# An antibody Fv against a Succinimonas AAA family ATPase

The target was an AAA family ATPase from Succinimonas, possibly a single domain of it.

Target sequence: MRILLITRGLPGSGKSTWIREHHLESYTISPDRLRLMFSAPLMDTAGKIGISQKVNRLVFECFDEMLENRISRGDFTVVDACHVKTQDYIRYRHLAKERRYRVLMADFSDVPLEECLRRNQERPPLEAVPEREILRMHRNLLKCEVPSCIRIFSHNEEIII

Starting heavy chain (HC) and light chain (LC) variable domains: VH: EVQLVESGGGLVQPGGSLRLSCAASGFTFRRYSMTWVRQAPGKGLEWVSVISRSGRTYYADSVKGRFTISRHNSKNTLFLQMNSLRAEDTAVYYCARNRGAAVLDVWGQGTTVTVSS VL: DIQMTQSPSSLSASVGDRVTITCRASQSVITSLNWYQQKPGKAPKLLIFAKDNLETGAPSRFSGSGSGTDFTLTISSLQPEDFATYYCQQSYSSSPWTFGQGTKLEIK

Predicted structure:
Amino acid sequence: MRILLITRGLPGSGKSTWIREHHLESYTISPDRLRLMFSAPLMDTAGKIGISQKVNRLVFECFDEMLENRISRGDFTVVDACHVKTQDYIRYRHLAKERRYRVLMADFSDVPLEECLRRNQERPPLEAVPEREILRMHRNLLKCEVPSCIRIFSHNEEIII
Amino acid sequence: EVQLVESGGGLVQPGGSLRLSCAASGFTFRRYSMTWVRQAPGKGLEWVSVISRSGRTYYADSVKGRFTISRHNSKNTLFLQMNSLRAEDTAVYYCARNRGAAVLDVWGQGTTVTVSS
Amino acid sequence: DIQMTQSPSSLSASVGDRVTITCRASQSVITSLNWYQQKPGKAPKLLIFAKDNLETGAPSRFSGSGSGTDFTLTISSLQPEDFATYYCQQSYSSSPWTFGQGTKLEIK
């Protein structure tokens, strides 16, 4: 109880697949999944499908409310996001110190950039991330330091809840 | 204060064995992949082997089957077991810490291995 | 394997000079190119990672640029402590990770 499991890694590193294989979907809050839920495909005469970037504020407001709701109840919660910046961990340090949560990480940052790029190209168009953004995330990941209060295990290790 | 210190180098005859150690301090050892790189006298740097945080191992073709990388996380120690040594294995052996991928952000000072008759 | 070729192999320069060293990959490494400095008798030291990110503690006179196959290390105003051998290294492939042959920077 009072456990938060976060993922870390580039798009295409296998975070969502791993969550599905461990049957964690019902516990998971994902900004990417929320973005799809808030974005109706744009109807156009050419049949092209696109997701509006205008919904990003709504996505993160919804994410913040969903997360706080889980934390206030002490529920087991999974956050599926890339977590490539040191600033992404500020809230998790707070949860560990002030909200009595144990924060665990499933870390996919060992998956090579080349493989992440290849897998991303195979994704459905609405889930694919522009290569430029993956490269930017990679540089951020190489600068990022994970706070010592977070216990890290690789995606190959067994989860102990 | 982050440090890596290699030991176990020396003079050995062809066909012999040596075990190198690398003592790590000042950081959480189990969080990092660890790498061996060697440098023959007057030559450039050559990657030798890497061990991931989960214990997966990879080797350069030139050492595959002869060298074994390992780690003991509770003792903060990286090892390289070198068997069937050859003259071309003569080098300074460095251990290094991986900052993800093969970005080698901390290096030891090296230990010298000399393979000669 | 990805071959890394540095130019020049050696270089003589004076304190205060602007110095440029190049590194070419046999195939694209996108931005996965790192630079190391090695002084005689010492271990290599990470200087720049992911083509243009200066390592913490490295002097700001060092900069990196390039992408794909062609990369450059620049020292804007050479200092006495900068006389060393410089290596590029690709970190794109899962293995083998390969180094350039080195560029020795000497006092003129």

All structures and binding changes here came from a model's predictions, and none was measured. Numbering runs sequentially along each chain rather than following an antibody scheme. Residues marked HC or LC belong to the antibody, and all others to the target.

In the starting design, HC R31 in CDR-H1 hydrogen-bonded to the backbone of V146, P147 and I150 and lay against I152. HC R53 in CDR-H2 formed salt bridges with D107 and D110, close to the like-charged R8. From CDR-H3, HC R99 and HC V103 rested on L142.

The light chain covered helical surface. LC I30 met L135, LC A50 met R139, LC F49 lay across L142 and K143, LC N53 hydrogen-bonded to K143, and LC Y92 leaned on E114. Each variant was built on and compared with the best design so far, called the template.

## The helical face and its neighboring loops

By the model's reckoning, the variant with HC S52G and LC T31I was a stronger binder than the starting design. In CDR-L1, LC T31 had only grazed L135 and R139, whereas isoleucine packed against both and against H138. Its larger nonpolar surface probably suited the leucine and the hydrocarbon stem of the arginine. HC 52 in CDR-H2 made no steady contact before or after, though its contribution could not be separated. Both substitutions entered the template.

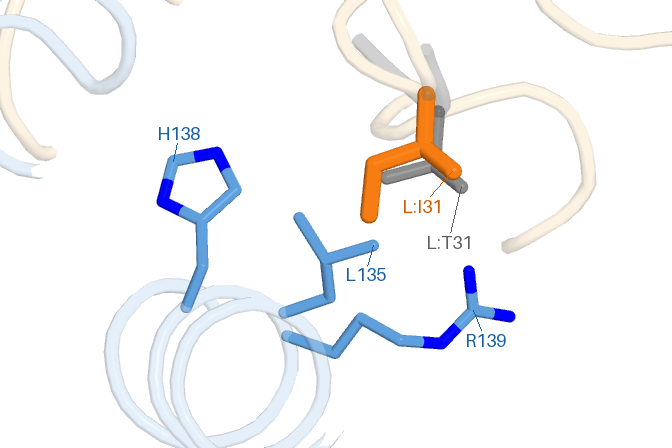
LC T31I beside L135, H138 and R139, with the old side chain in gray, the new one in orange and target residues in blue. Each close-up shows one of several predicted models, with close polar atoms joined by dashes; the text counts only contacts that most of the models share.

Next came LC I31G, LC Y92D and LC S94T, which together hurt predicted binding badly and left no reliable pose. Glycine removed the side chain that had covered L135, H138 and R139. In CDR-L3, LC Y92 had packed against L113 and E114, with a backbone hydrogen bond to E114, so aspartate may have both lost packing and met a like charge. LC S94 had only brushed P112 and E114. The template was kept.

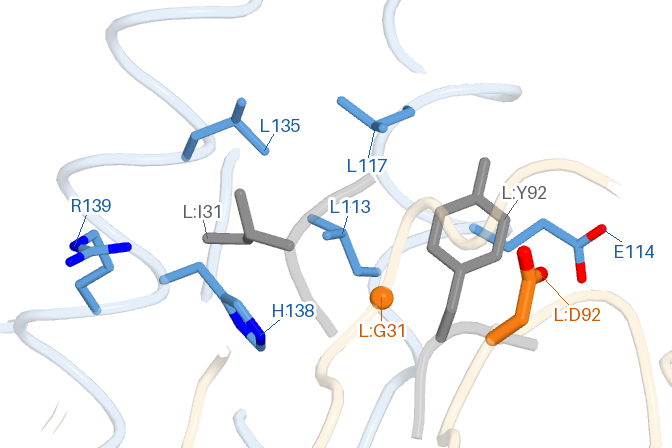
LC Y92D and LC I31G laid onto the template's pose, near L113, E114, L135, H138 and R139.

HC T28I with HC A101S appeared beneficial to binding in the model. HC 28 in CDR-H1 went from no steady contact to resting on S148. In CDR-H3, HC A101 had just reached S109, while serine settled against D110. A small polar side chain plausibly suited that acidic loop, but either new contact could have supplied the gain. Both were carried forward.

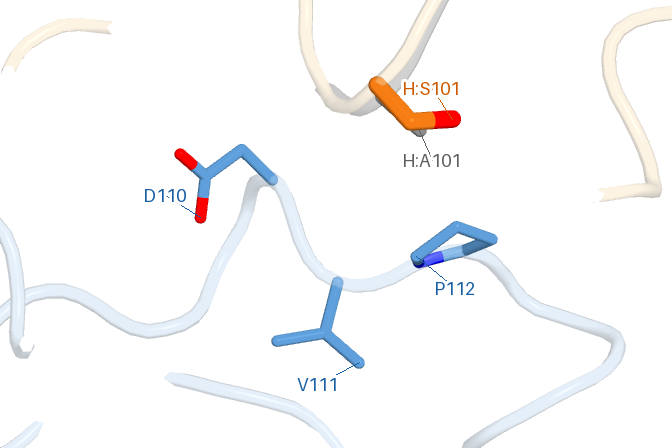
HC A101S beside D110, V111 and P112.

## The loops facing the heavy chain

HC R31N with HC G100A gave roughly unchanged predicted affinity. Asparagine stayed against I152 but lost the arginine's hydrogen bonds to the backbone of V146, P147 and I150, and HC I28 left S148. Meanwhile, HC 100 in CDR-H3 exchanged glancing contacts for packing on L141, and HC R30 gained contact with R151. These gains may have offset the losses. The template stayed as it was.

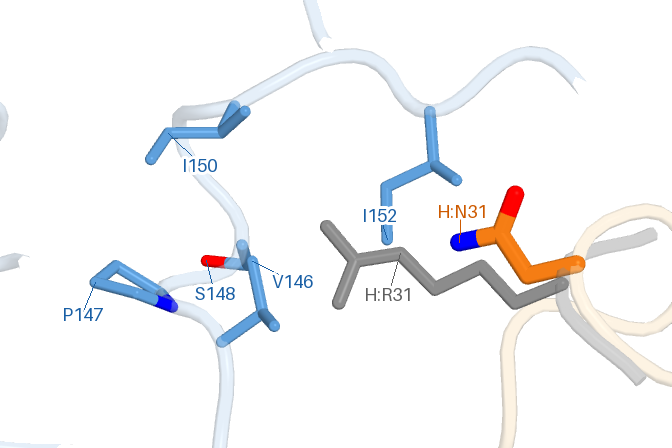
HC R31N near V146, P147, I150 and I152.

After HC G100R, HC S101R and LC Y92D, modelled binding was far worse than the template's, with no dependable pose. Long cationic side chains replaced small residues lying close to S109 and D110, which may have crowded CDR-H3 despite the nearby negative charge. The LC tyrosine was also lost again, so the cause remained ambiguous, and nothing was kept.

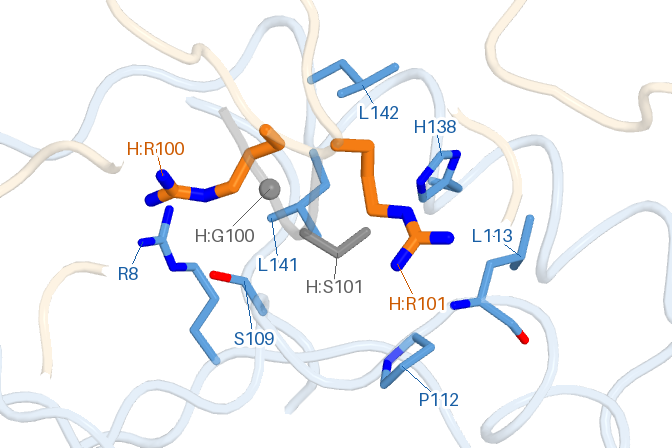
HC S101R and HC G100R near R8, S109, P112, H138 and L142.

The model rated the variant with HC I28Y and HC R56Y a weaker binder than the template. HC Y28 packed against S148 as isoleucine had, without gaining a partner. In CDR-H2, HC R56 had lain against N156, whereas tyrosine only skimmed D110. The added rings seemed to offer little, but the contacts did not settle why the prediction fell. Both were dropped.

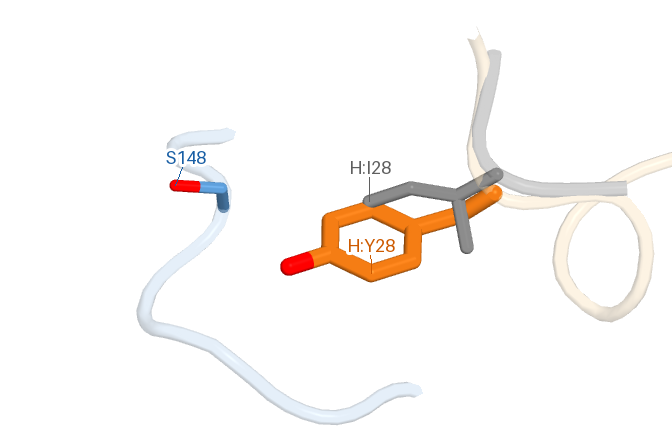
HC I28Y beside S148.

## The surface around L142 and K143

Consider HC R99M with LC S32F. The pair sharply reduced predicted binding, and the model could not place the antibody with confidence. HC R99 had lain against L142, and methionine offered a long side chain without the charge or hydrogen-bond donors. LC S32 in CDR-L1 had sat just within reach of L113 and H138, perhaps leaving too little room for a ring. The template was unchanged.

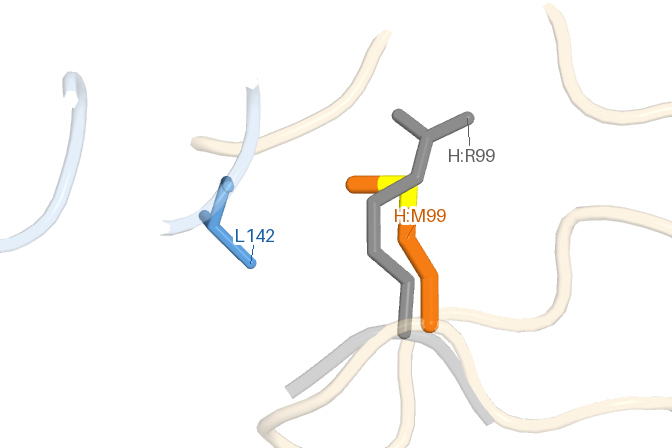
HC R99M laid onto the template's pose, beside L142.

HC R56S, LC N53S and LC S93T together appeared to improve modelled binding. HC 56 gave up its contact with N156. LC 53 in CDR-L2 lost its hydrogen bond to K143, keeping only light contact with that residue and R139. In CDR-L3, LC 93 moved from brushing P112 and E114 to packing against E114. Threonine's extra methyl group may have helped, though no variant isolated it. All three joined the template.

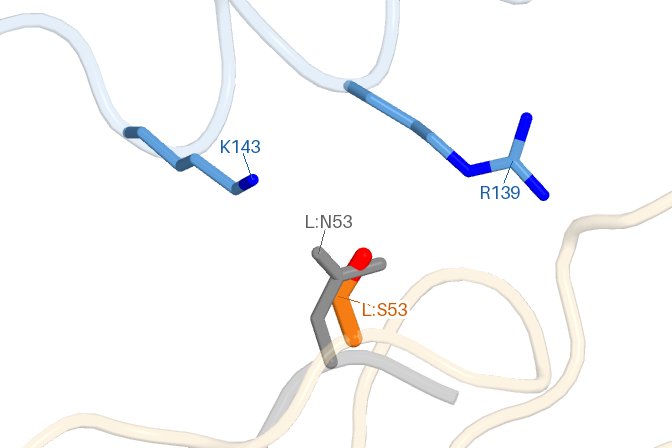
LC N53S near R139 and K143.

LC F49Y with LC S94N brought a loss in predicted affinity. At framework position LC 49, tyrosine kept L142 but no longer packed against K143, and LC N94 made no steady contact. Elsewhere, HC R53 and LC Y92 lost their hydrogen bonds to the target backbone, and HC S101 left D110. Such scattered losses suggested that the whole Fv had shifted. Neither substitution was kept.

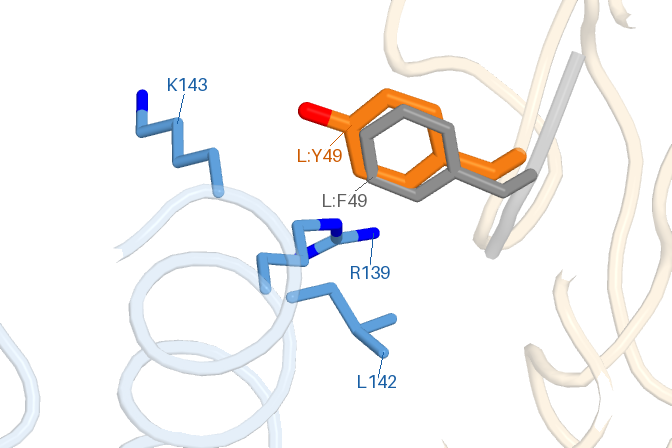
LC F49Y beside R139, L142 and K143.

## From D110 to the helical face

Predicted binding after HC S101T and LC Y92M was worse than the template's. HC S101 had fitted against D110 and P112, but threonine only skimmed the stretch from S109 to P112, possibly because its branch needed more room. LC M92 retained E114 while losing L113 and the backbone hydrogen bond, and LC T93 also slipped off E114. A flexible side chain may have supported CDR-L3 less well than the ring. The template stood.

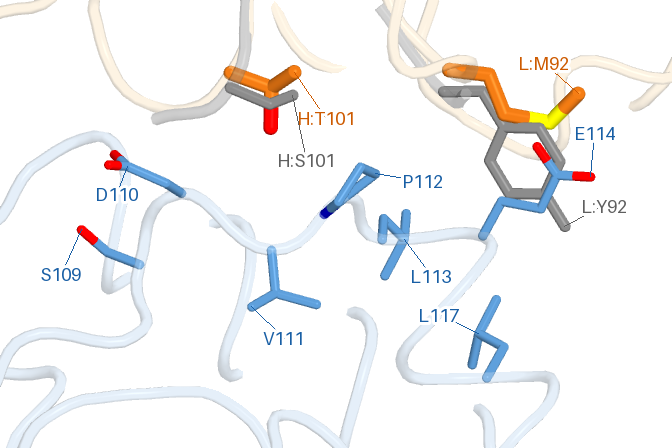
LC Y92M and HC S101T along the target stretch from S109 to E114, with L117 nearby.

According to the model, the variant with HC R99Q, HC G100K and LC I31K was a far weaker binder, with no trustworthy pose. In this template, HC R99 both packed against L142 and hydrogen-bonded to its backbone, which the shorter glutamine might not reach. One lysine added bulk at HC 100, and the other put positive charge at LC 31, beside L135 and R139. Any of these could have contributed, and all were discarded.

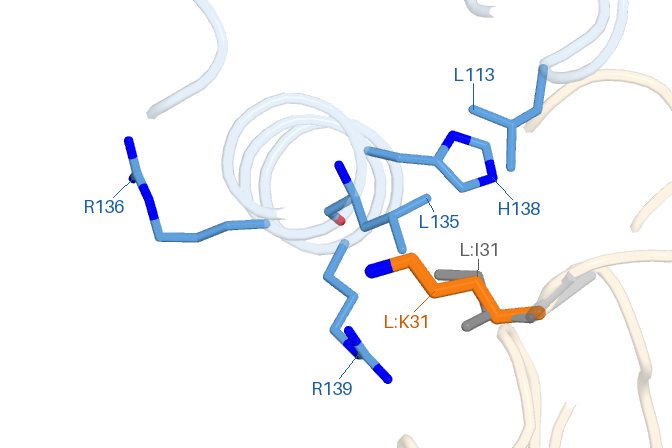
LC I31K laid onto the template's pose, near L135, R136, H138 and R139.

Now take LC I30Y with LC S53K, which lowered predicted binding. In CDR-L1, tyrosine extended the contact from L135 to L117 and E131. However, LC K53 packed against R139 with its positive charge close to both R139 and K143, and HC R99 lost its hydrogen bond to L142. Repulsion may have outweighed the broader packing. The template was retained.

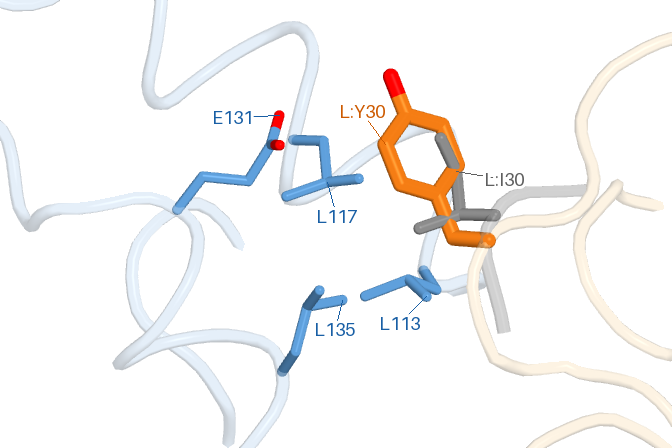
LC I30Y among L113, L117, E131 and L135.

## The flanks at I152 and E114

HC R31F with LC T93Y appeared strongly detrimental to binding in the model. Phenylalanine kept I152 but could not donate the arginine's hydrogen bonds, and HC I28 left S148. LC Y93 still packed against E114, while HC R53 gained packing on D110 and LC Y92 on L117. The asparagine variant had lost the same hydrogen bonds and held level, so their loss alone did not explain this drop. Bulk at either position may have mattered, and neither change was kept.

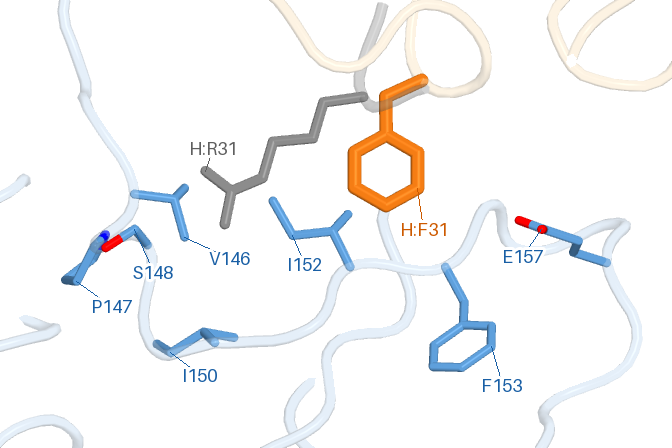
HC R31F near V146, P147, S148, I150 and I152.

LC D52W with LC T93I produced a large loss in predicted affinity. In CDR-L2, LC D52 had formed a salt bridge with R139, which tryptophan replaced with packing alone. LC I93 still met E114, and LC K51 no longer sat close to the like-charged R139. The lost charge pairing was a plausible cause, although losing threonine's hydroxyl could also have counted. The template did not change.

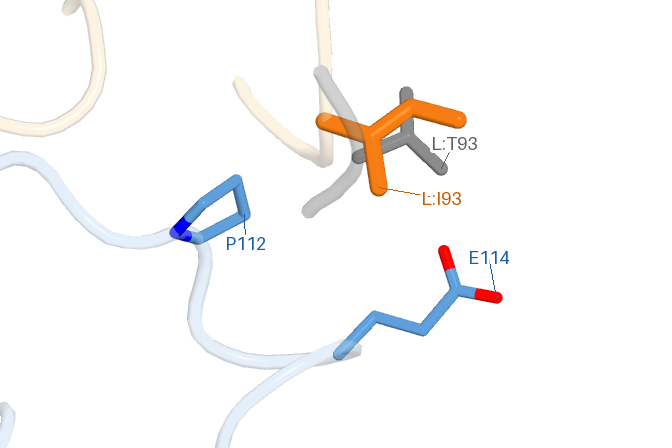
LC T93I beside P112 and E114.

With HC R31S, LC Y92D and LC S94I, computed binding was far worse than the template's, and no convincing pose emerged. Serine was probably too short for the arginine's backbone partners, and isoleucine added bulk near P112 and E114. Every variant containing LC Y92D had failed to yield a reliable pose, which made the aspartate suspect, though it was never tested alone. These substitutions were dropped.

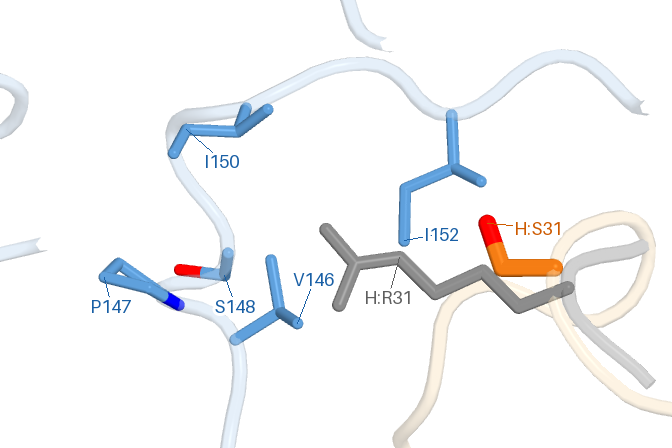
HC R31S near V146, P147, S148, I150 and I152.

## What the target favors

The best design carried HC T28I, S52G, R56S and A101S, with LC T31I, N53S and S93T. It had a confidently modelled interface and was predicted to bind far better than the starting design.

Final sequences: VH: EVQLVESGGGLVQPGGSLRLSCAASGFIFRRYSMTWVRQAPGKGLEWVSVIGRSGSTYYADSVKGRFTISRHNSKNTLFLQMNSLRAEDTAVYYCARNRGSAVLDVWGQGTTVTVSS VL: DIQMTQSPSSLSASVGDRVTITCRASQSVIISLNWYQQKPGKAPKLLIFAKDSLETGAPSRFSGSGSGTDFTLTISSLQPEDFATYYCQQSYTSSPWTFGQGTKLEIK

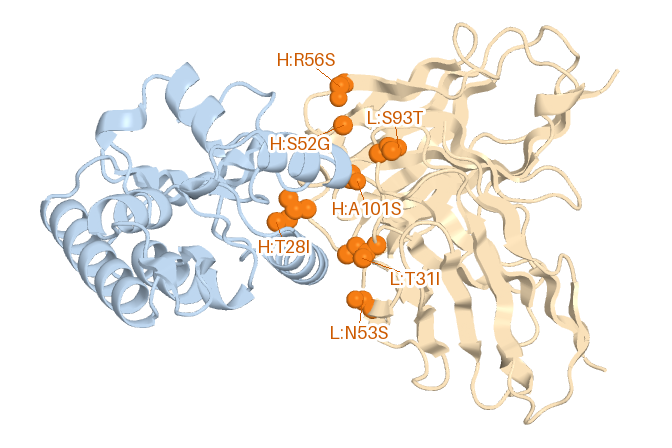
The final complex, with the target in pale blue, the antibody in pale orange and side chains that differ from the start as orange spheres.

Because substitutions came in groups, the preferences for individual positions are inferences. On the helical face, the predictions favor nonpolar packing: isoleucine at LC 30 and LC 31 around L135, and LC F49 with HC V103 at L142. Near L113 and E114, they favor tyrosine at LC 92 and threonine at LC 93.

For polar partners, they favor acidic LC D52 opposite R139, basic HC R53 opposite D107 and D110, and HC R99 reaching the backbone of L142. HC R31 suits the exposed backbone near P147, although asparagine was tolerated alongside HC G100A. Isoleucine at HC 28 adds contact with S148, and small side chains suit HC 56, HC 100, HC 101 and LC 53.

The predictions argue against acid at LC 92 beside E114, added positive charge near R139 and K143, and bulky residues at HC 100 and HC 101. Larger side chains alone were no recipe for improvement, as every variant that introduced an aromatic ring was predicted to bind less well.